Side-chain variants of a minibinder against a Bradyrhizobium response regulator

The target was a response regulator from Bradyrhizobium.

Target sequence: MNKLQLKVLIVEDEFFIALDAEEQVKSLGHTVVGTAVSAEQAIQLAGQERPDVVLMDIRLAGPTDGITAALEIRSRYGVEAIFVTANTDPSTLARAQSIDPVGVLQKPLTKDRLATQLARFAKKQ

Starting binder sequence: SEKEELKEKKKLAKFRKGQIKEIDKFLKELEKRNEELEKYLEGLEIDDEESKEEYKEFNREEQNYKNKKELFQNFKKFYKRLIKELQ

Predicted structure:
């Protein structure tokens, strides 16, 4: 059965990018259960809100990046991530892909690309 | 170099302070709109289906205001922490 409405946790530490991501998720008919500004907050909110999927910025302020946070969230709660990145460096993209995420989206985030990734995730559920 | 690193820290701290100023500006606008909404609801007489639906709509808008306020305050707190760490 495909889920028509997803609970999405956004992990982004730039205010306007987070606000834009939240509006895009909502405009697609999904629910934003929270917005985290760090890996620590992302792990905490994933446990508290139990999202269907995490929209995860690869680069986060602090010692733990988004790829490490995504692995921890999967390990603890079984929740998968769609990565978002401004970085087109092949080694960074390969590292993100190596953990078999739902997908990897490049910034700027667009409604069409986000919709495609969320639809893929919903189909696999 | 240590001198160049200090210069970059000061530049970043100034940028983060600018981000906080922008968030404060949005919070002020949001608060003003919510106060106008509350004042309108205070004068609304609920006596037919149209006014009942209007009341429900504005209650949803008030909840959206509370959610956005929390988001904005979370980012403001985060940026303040980042500035403190640069010092």
């Amino acid at each position: 059965m495909n889920k028509l409405q997803l609970k999405v946790l956004i992990v982004e530490d730039e205010f306007f990018i987070a606000l834009d991501a939240e509006e895009q998720v909502k405009s697609l008919g999904h629910t934003v259960v929270g917005t985290a500004v760090s890996a620590e907050q992302a792990i905490q909110l994933a446990g508290q809100e139990r999202p269907d999927v995490v929209l995860m910025d690869i680069r986060l302020a602090g010692p733990t990046d988004g790829i490490t946070a995504a692995l921890e969230i999967r390990s603890r709660y079984g929740v998968e991530a769609i990565f978002v990145t401004a970085n087109t460096d092949p080694s960074t993209l390969a590292r993100a892909q190596s953990i078999d995420p739902v997908g990897v989206l490049q910034k700027p985030l667009t409604k069409d690309r986000l919709a495609t990734q969320l639809a893929r995730f919903a189909k696999k559920q | 170099s240590e001198k160049e690193e200090l210069k970059e820290k000061k530049k970043l701290a100034k940028f983060r302070k600018g981000q906080i100023k922008e968030i404060d500006k949005f919070l002020k606008e949001l608060e003003k709109r919510n106060e106008e909404l509350e004042k309108y609801l205070e004068g609304l007489e609920i006596d037919d289906e149209e006014s009942k639906e209007e009341y429900k709509e504005f209650n949803r808008e008030e909840q959206n205001y509370k959610n956005k306020k929390e988001l904005f305050q979370n980012f403001k707190k985060f940026y303040k922490r980042l500035i403190k760490e640069l010092q």

None of these binders was made or tested, and all structures and binding effects described here are computed predictions.

1. Relative to the starting design, F75M in the binder's second helix was predicted to strongly disfavor complex formation. The phenylalanine had lain against target D13, E14, F15, A18 and V37, and with methionine the binder could not be placed reliably. In these surroundings, a flexible chain apparently could not stand in for the ring. The starting sequence remained the working design.

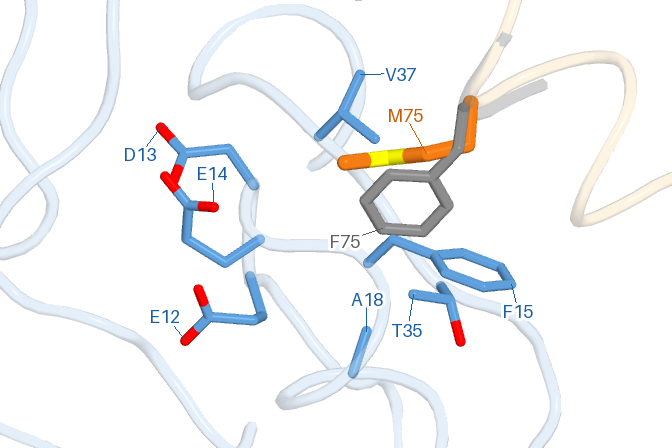
F75M overlaid on the earlier design's pose, with the old side chain in gray, the new one in orange and target residues, including F15, A18 and V37, in blue. Throughout, dashed lines are the polar contacts of just the one model drawn; some don't hold up in repeat predictions, and the text doesn't count them.

2. The predicted verdict on F75G, at the same position, was a large loss. No dependable binding arrangement emerged, and the mutation was dropped. Glycine left nothing to cover target F15, A18 and V37, and its flexible backbone may also have weakened the helix.

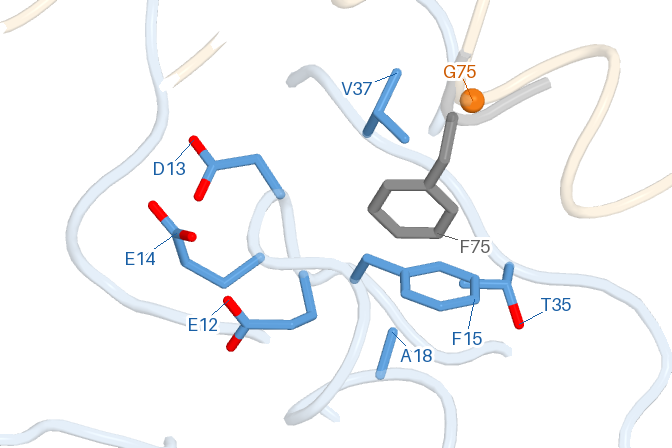
F75G overlaid on the earlier design's pose, near target F15, A18 and V37.

3. Our model estimated that Y79M, one turn further along the second helix, greatly diminished binding. The tyrosine had rested on target F15 and hydrogen-bonded to the backbone of target D13 and F15. Methionine has neither the ring nor the hydroxyl, which may explain why the binder's placement became uncertain. Y79 was retained.

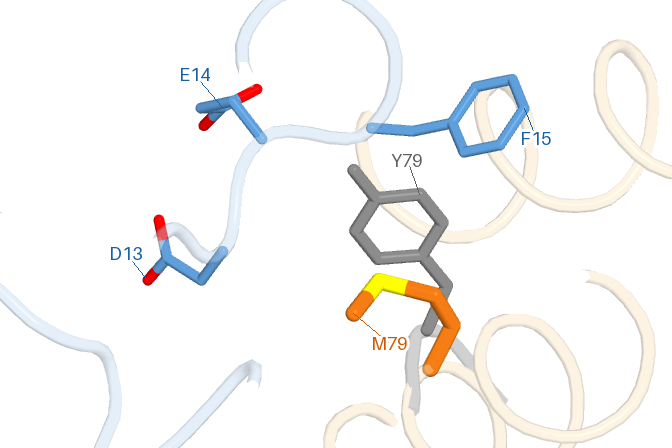
Y79M beside target D13, E14 and F15.

4. Compared with the working design, F78Q in the second helix seemed to favor the modelled complex. The phenylalanine had packed against target D13, V37 and A61. Glutamine lay against target A36, V37 and Q41 and hydrogen-bonded to the backbone of T35 and V37, suggesting that this stretch of main chain suited an amide better than a nonpolar ring. Elsewhere, binder K68 exchanged its salt bridge to target E23 for contact with target L19. F78Q was carried forward.

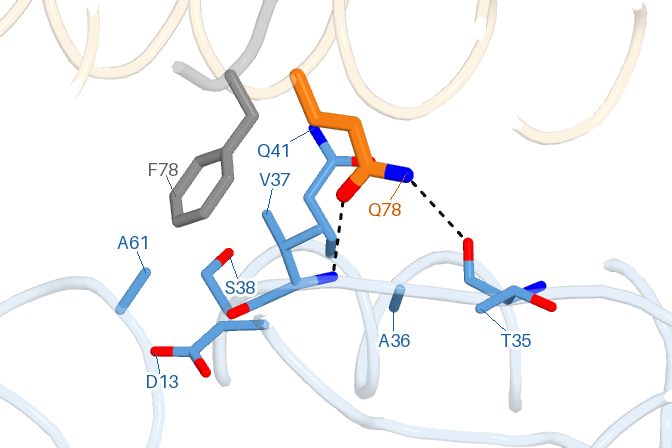
F78Q with target T35, A36, V37, Q41 and A61.

5. For R16Y, in the first helix, the computed verdict was a gain. In the working design the arginine only grazed target D13 and A61, and the tyrosine likewise only brushed target G62. The benefit may have come through its neighbors, since binder L12 now met target A61 and binder F15 settled against target D13 and E14, although binder K68 and L71 lost touch with target L19. R16Y joined the working design.

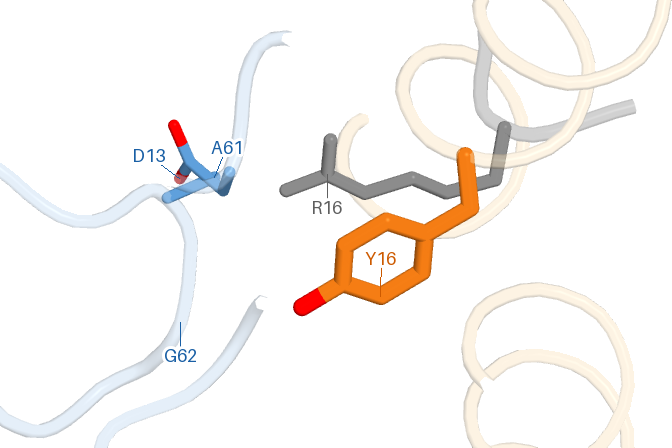
R16Y near target D13, A61 and G62.

6. By our model's estimate, F75Y in the second helix diminished binding. Both rings touched target F15, A18, T35 and V37, so the contacts did not explain the loss. One possibility was the cost of burying a hydroxyl in a largely nonpolar patch. The mutation was not kept.

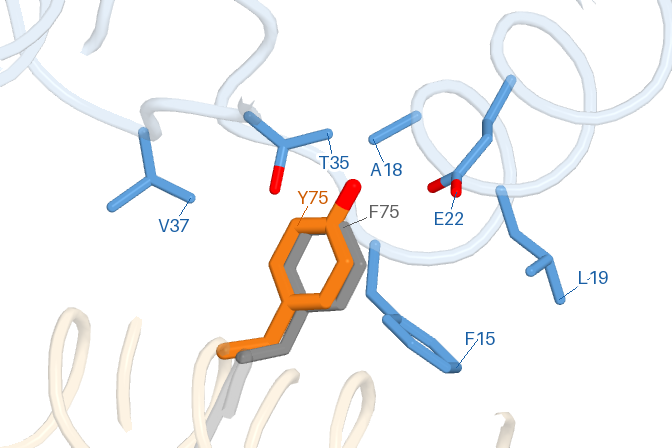
F75Y among target F15, A18, T35 and V37.

7. Against the working design, I23Y in the first helix together with L82W in the second was predicted to strongly disfavor complex formation. Binder I23 had contacted target F15, and binder L82 had contacted target S38. With both enlarged, no credible docking emerged. Either aromatic side chain might have crowded the interface, but their effects could not be separated, and both were discarded.

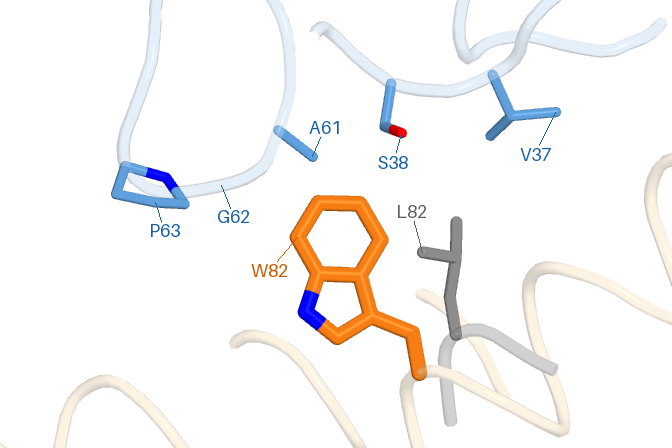
L82W near target V37, S38, A61, G62 and P63.

8. Q19K, in the first helix, was scored as a predicted loss. The glutamine's hydrogen bond to the backbone of target F15 gave way to a salt bridge with target E14. Binder Y16 gained contacts with target A61 and G62, but binder F15 left target D13 and E14, and binder L12 left target A61. The new charge pair apparently did not repay the lost hydrogen bond and packing, and Q19 stayed.

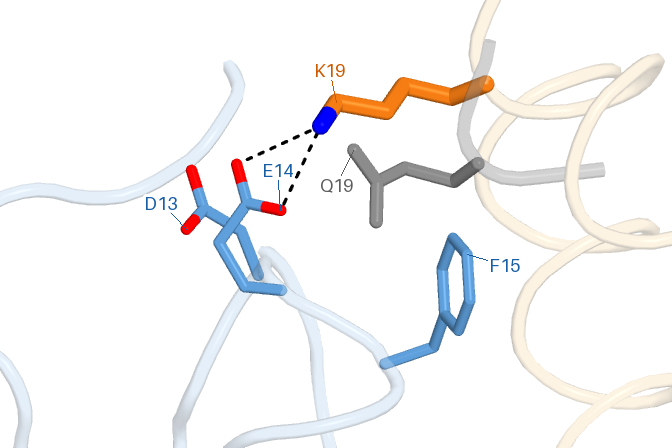
Q19K beside target D13, E14 and F15.

9. Our model estimated that F15L, in the binder's first helix, weakened binding. The phenylalanine had spanned target D13, E14 and A61, whereas leucine found no lasting contact. Binder L12 also lost its hold on target A61, and binder Q19 its backbone hydrogen bond. A broad, flat ring seemed necessary to reach this surface and steady the nearby contacts, and the working design kept it.

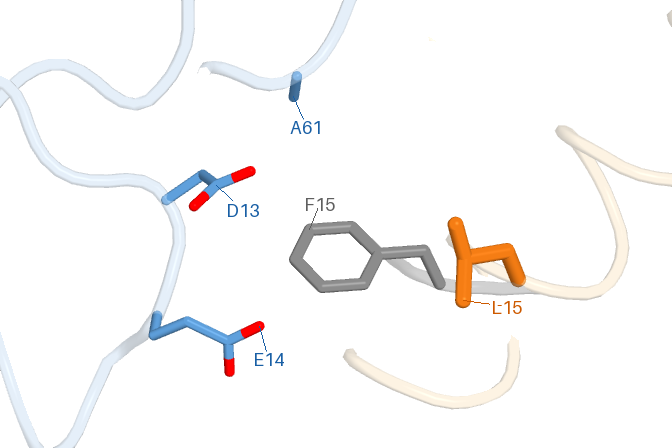
Binder F15L with target D13, E14 and A61.

10. Relative to the working design, the second-helix pair F72G and F75M was predicted to strongly favor complex formation. Binder F72 had covered target F15 and L19, while glycine scarcely reached target F15. Methionine kept the partners of the ring it replaced, target F15, A18, T35 and V37. Binder L71 now packed against target F15 and L19, and binder K68 regained its salt bridge to target E23, although binder Y79 lost its hydrogen bond to the backbone of target F15. Removing bulk at position 72 may have let the helix settle in a way that suited methionine. F75M alone had fared badly in design 1, but positions 16 and 78 had also changed since, so neither mutation could take sole credit. Both were carried forward.

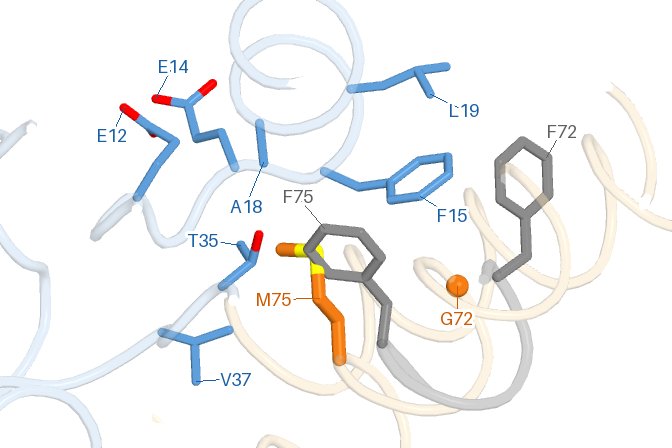
F72G and F75M with target F15, A18, L19, T35 and V37.

11. The predicted verdict on Q19R, in the first helix, was a large loss. Arginine replaced the hydrogen bond to the backbone of target F15 with one to the backbone of target D13, and formed salt bridges with target D13 and E14. Binder F15 lost contact with those two acidic residues, and binder F26 with target L19. As with lysine, a long cationic side chain seemed to compete with the binder's own F15 for the same surface. Q19 was retained.

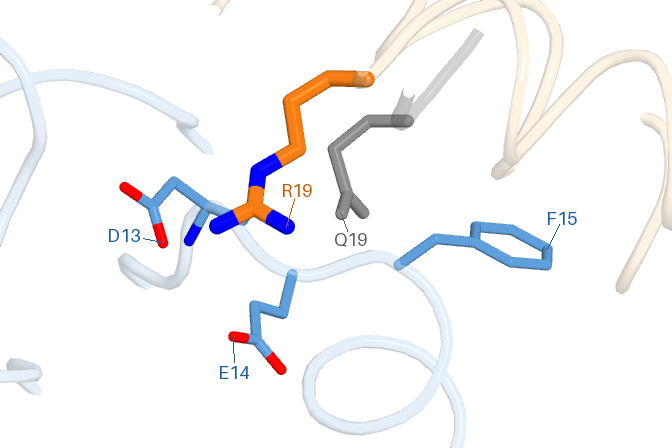
Q19R beside target D13, E14 and F15.

12. In our model's estimate, F26A in the first helix reduced binding. Alanine still touched target F15 and F16 but could not reach target L19 as the ring had, and the salt bridge between binder K68 and target E23 disappeared. Thinner coverage of this hydrophobic patch was a plausible cause. The mutation was set aside.

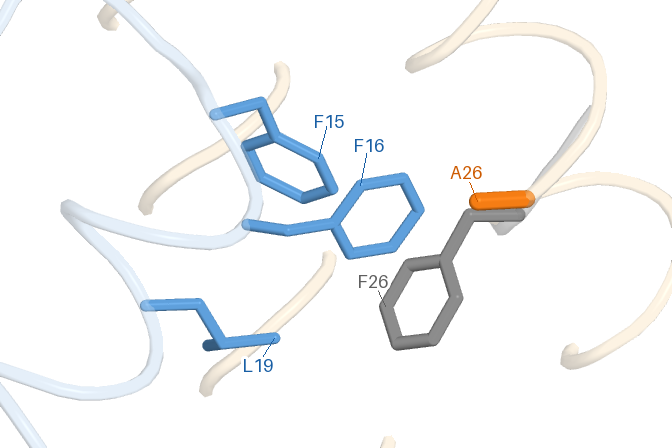
F26A facing target F15, F16 and L19.

13. Compared with the working design, I23L in the first helix seemed to leave predicted complex formation essentially unaffected. Leucine rested on target F15 as isoleucine had, suggesting that either isomer could supply this nonpolar contact. Binder Y79 gained packing against target D13 and a hydrogen bond to the backbone of target F15, without evident benefit. The working design kept I23.

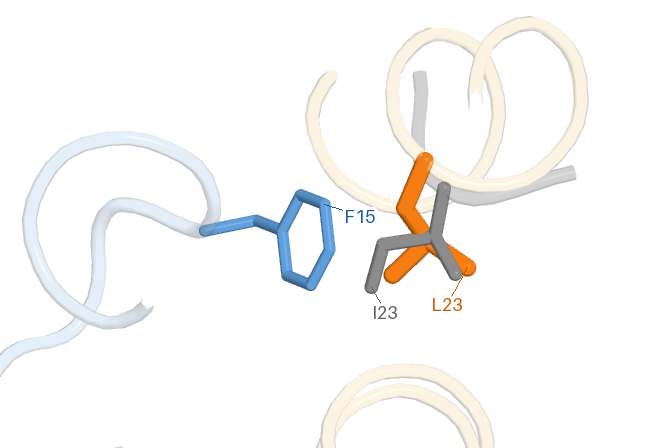
I23L next to target F15.

14. M75Q and E85D, made together in the second helix, were scored as a predicted loss. Methionine had touched target F15, A18, T35 and V37, of which glutamine kept only V37. Binder E85 had sat near the similarly charged target E40, while the shorter aspartate made no persistent contact. A polar amide in the nonpolar patch seemed the likelier culprit, though neither mutation was examined alone. Neither was kept.

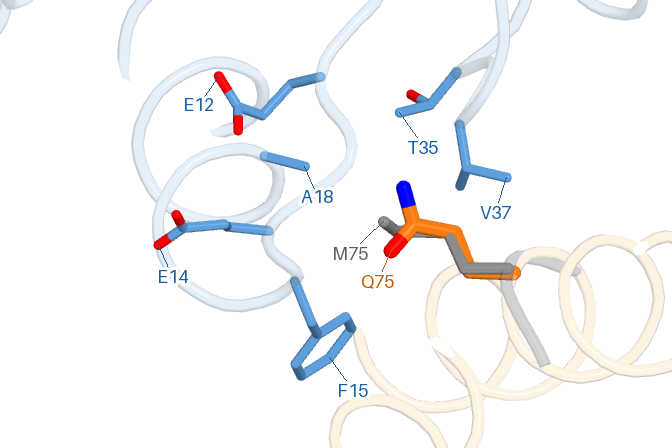
M75Q among target F15, A18, T35 and V37.

15. Our model estimated that F15V, in the binder's first helix, sharply diminished binding. Valine maintained none of the ring's contacts with target D13, E14 and A61. Binder L12 came away from target A61 and G62, and binder Q19 lost its backbone hydrogen bond. The pattern echoed F15L, perhaps aggravated by valine's shorter reach and lower helix propensity. The phenylalanine stayed.

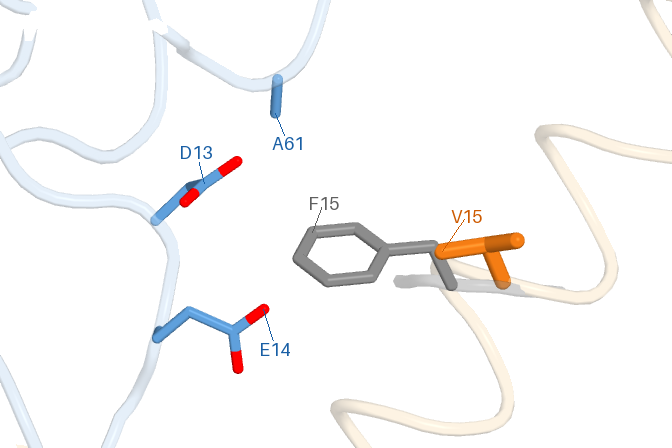
Binder F15V with target D13, E14 and A61.

16. Relative to the working design, R81K in the second helix was predicted to leave complex formation about the same. Arginine had only skimmed target E40 and Q41, and lysine made no consistent contact. A swap that preserved charge at the rim of the interface presumably had little to disturb. It was not adopted.

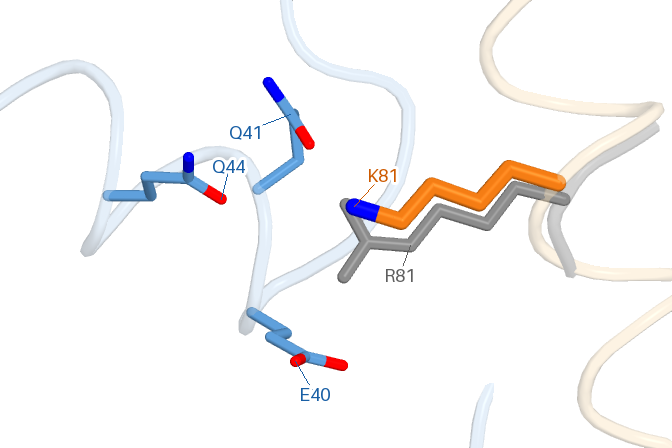
R81K near target E40, Q41 and Q44.

The best design overall was design 10, which carried R16Y, F72G, F75M and F78Q. It was predicted to bind far better than the start, and its interface was modelled with confidence.

Final binder sequence: SEKEELKEKKKLAKFYKGQIKEIDKFLKELEKRNEELEKYLEGLEIDDEESKEEYKEFNREEQNYKNKKELGQNMKKQYKRLIKELQ

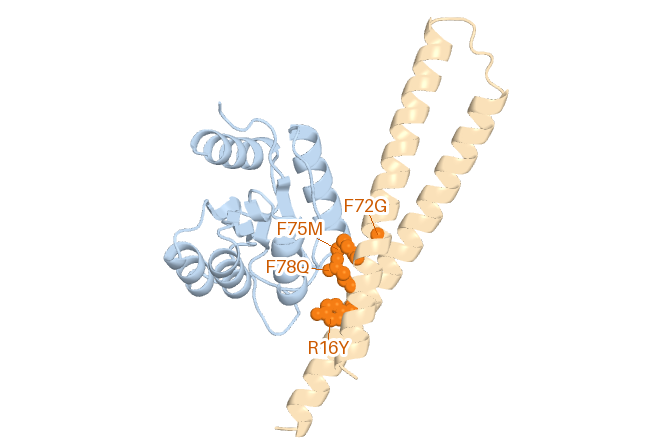
The whole final complex, with the target in pale blue, the binder in pale orange and the side chains that differ from the start as orange spheres.

The predictions favored a binder that covered the target's hydrophobic surface at F15, F16, A18, L19 and V37 with nonpolar side chains: isoleucine or leucine at binder position 23, phenylalanine at 26, leucine at 71 and methionine at 75. That methionine was favored only alongside glycine at 72, in a design already carrying Y16 and Q78. Against the target's loops, the preferred arrangement placed the ring of binder F15 over target D13, E14 and A61, with binder L12 beside it and tyrosine rather than arginine at 16. The favored hydrogen bonds ran from the neutral binder residues Q19, Q78 and Y79 to the target's backbone, supplemented by a salt bridge from binder K68 to target E23.

The predictions disfavored a positive charge at binder position 19 despite the acidic target residues nearby, as well as smaller aliphatic side chains at 15 or 26, methionine at 79, and glycine, tyrosine or probably glutamine at 75. They also weighed against placing bulky aromatics at 23 and 82 together.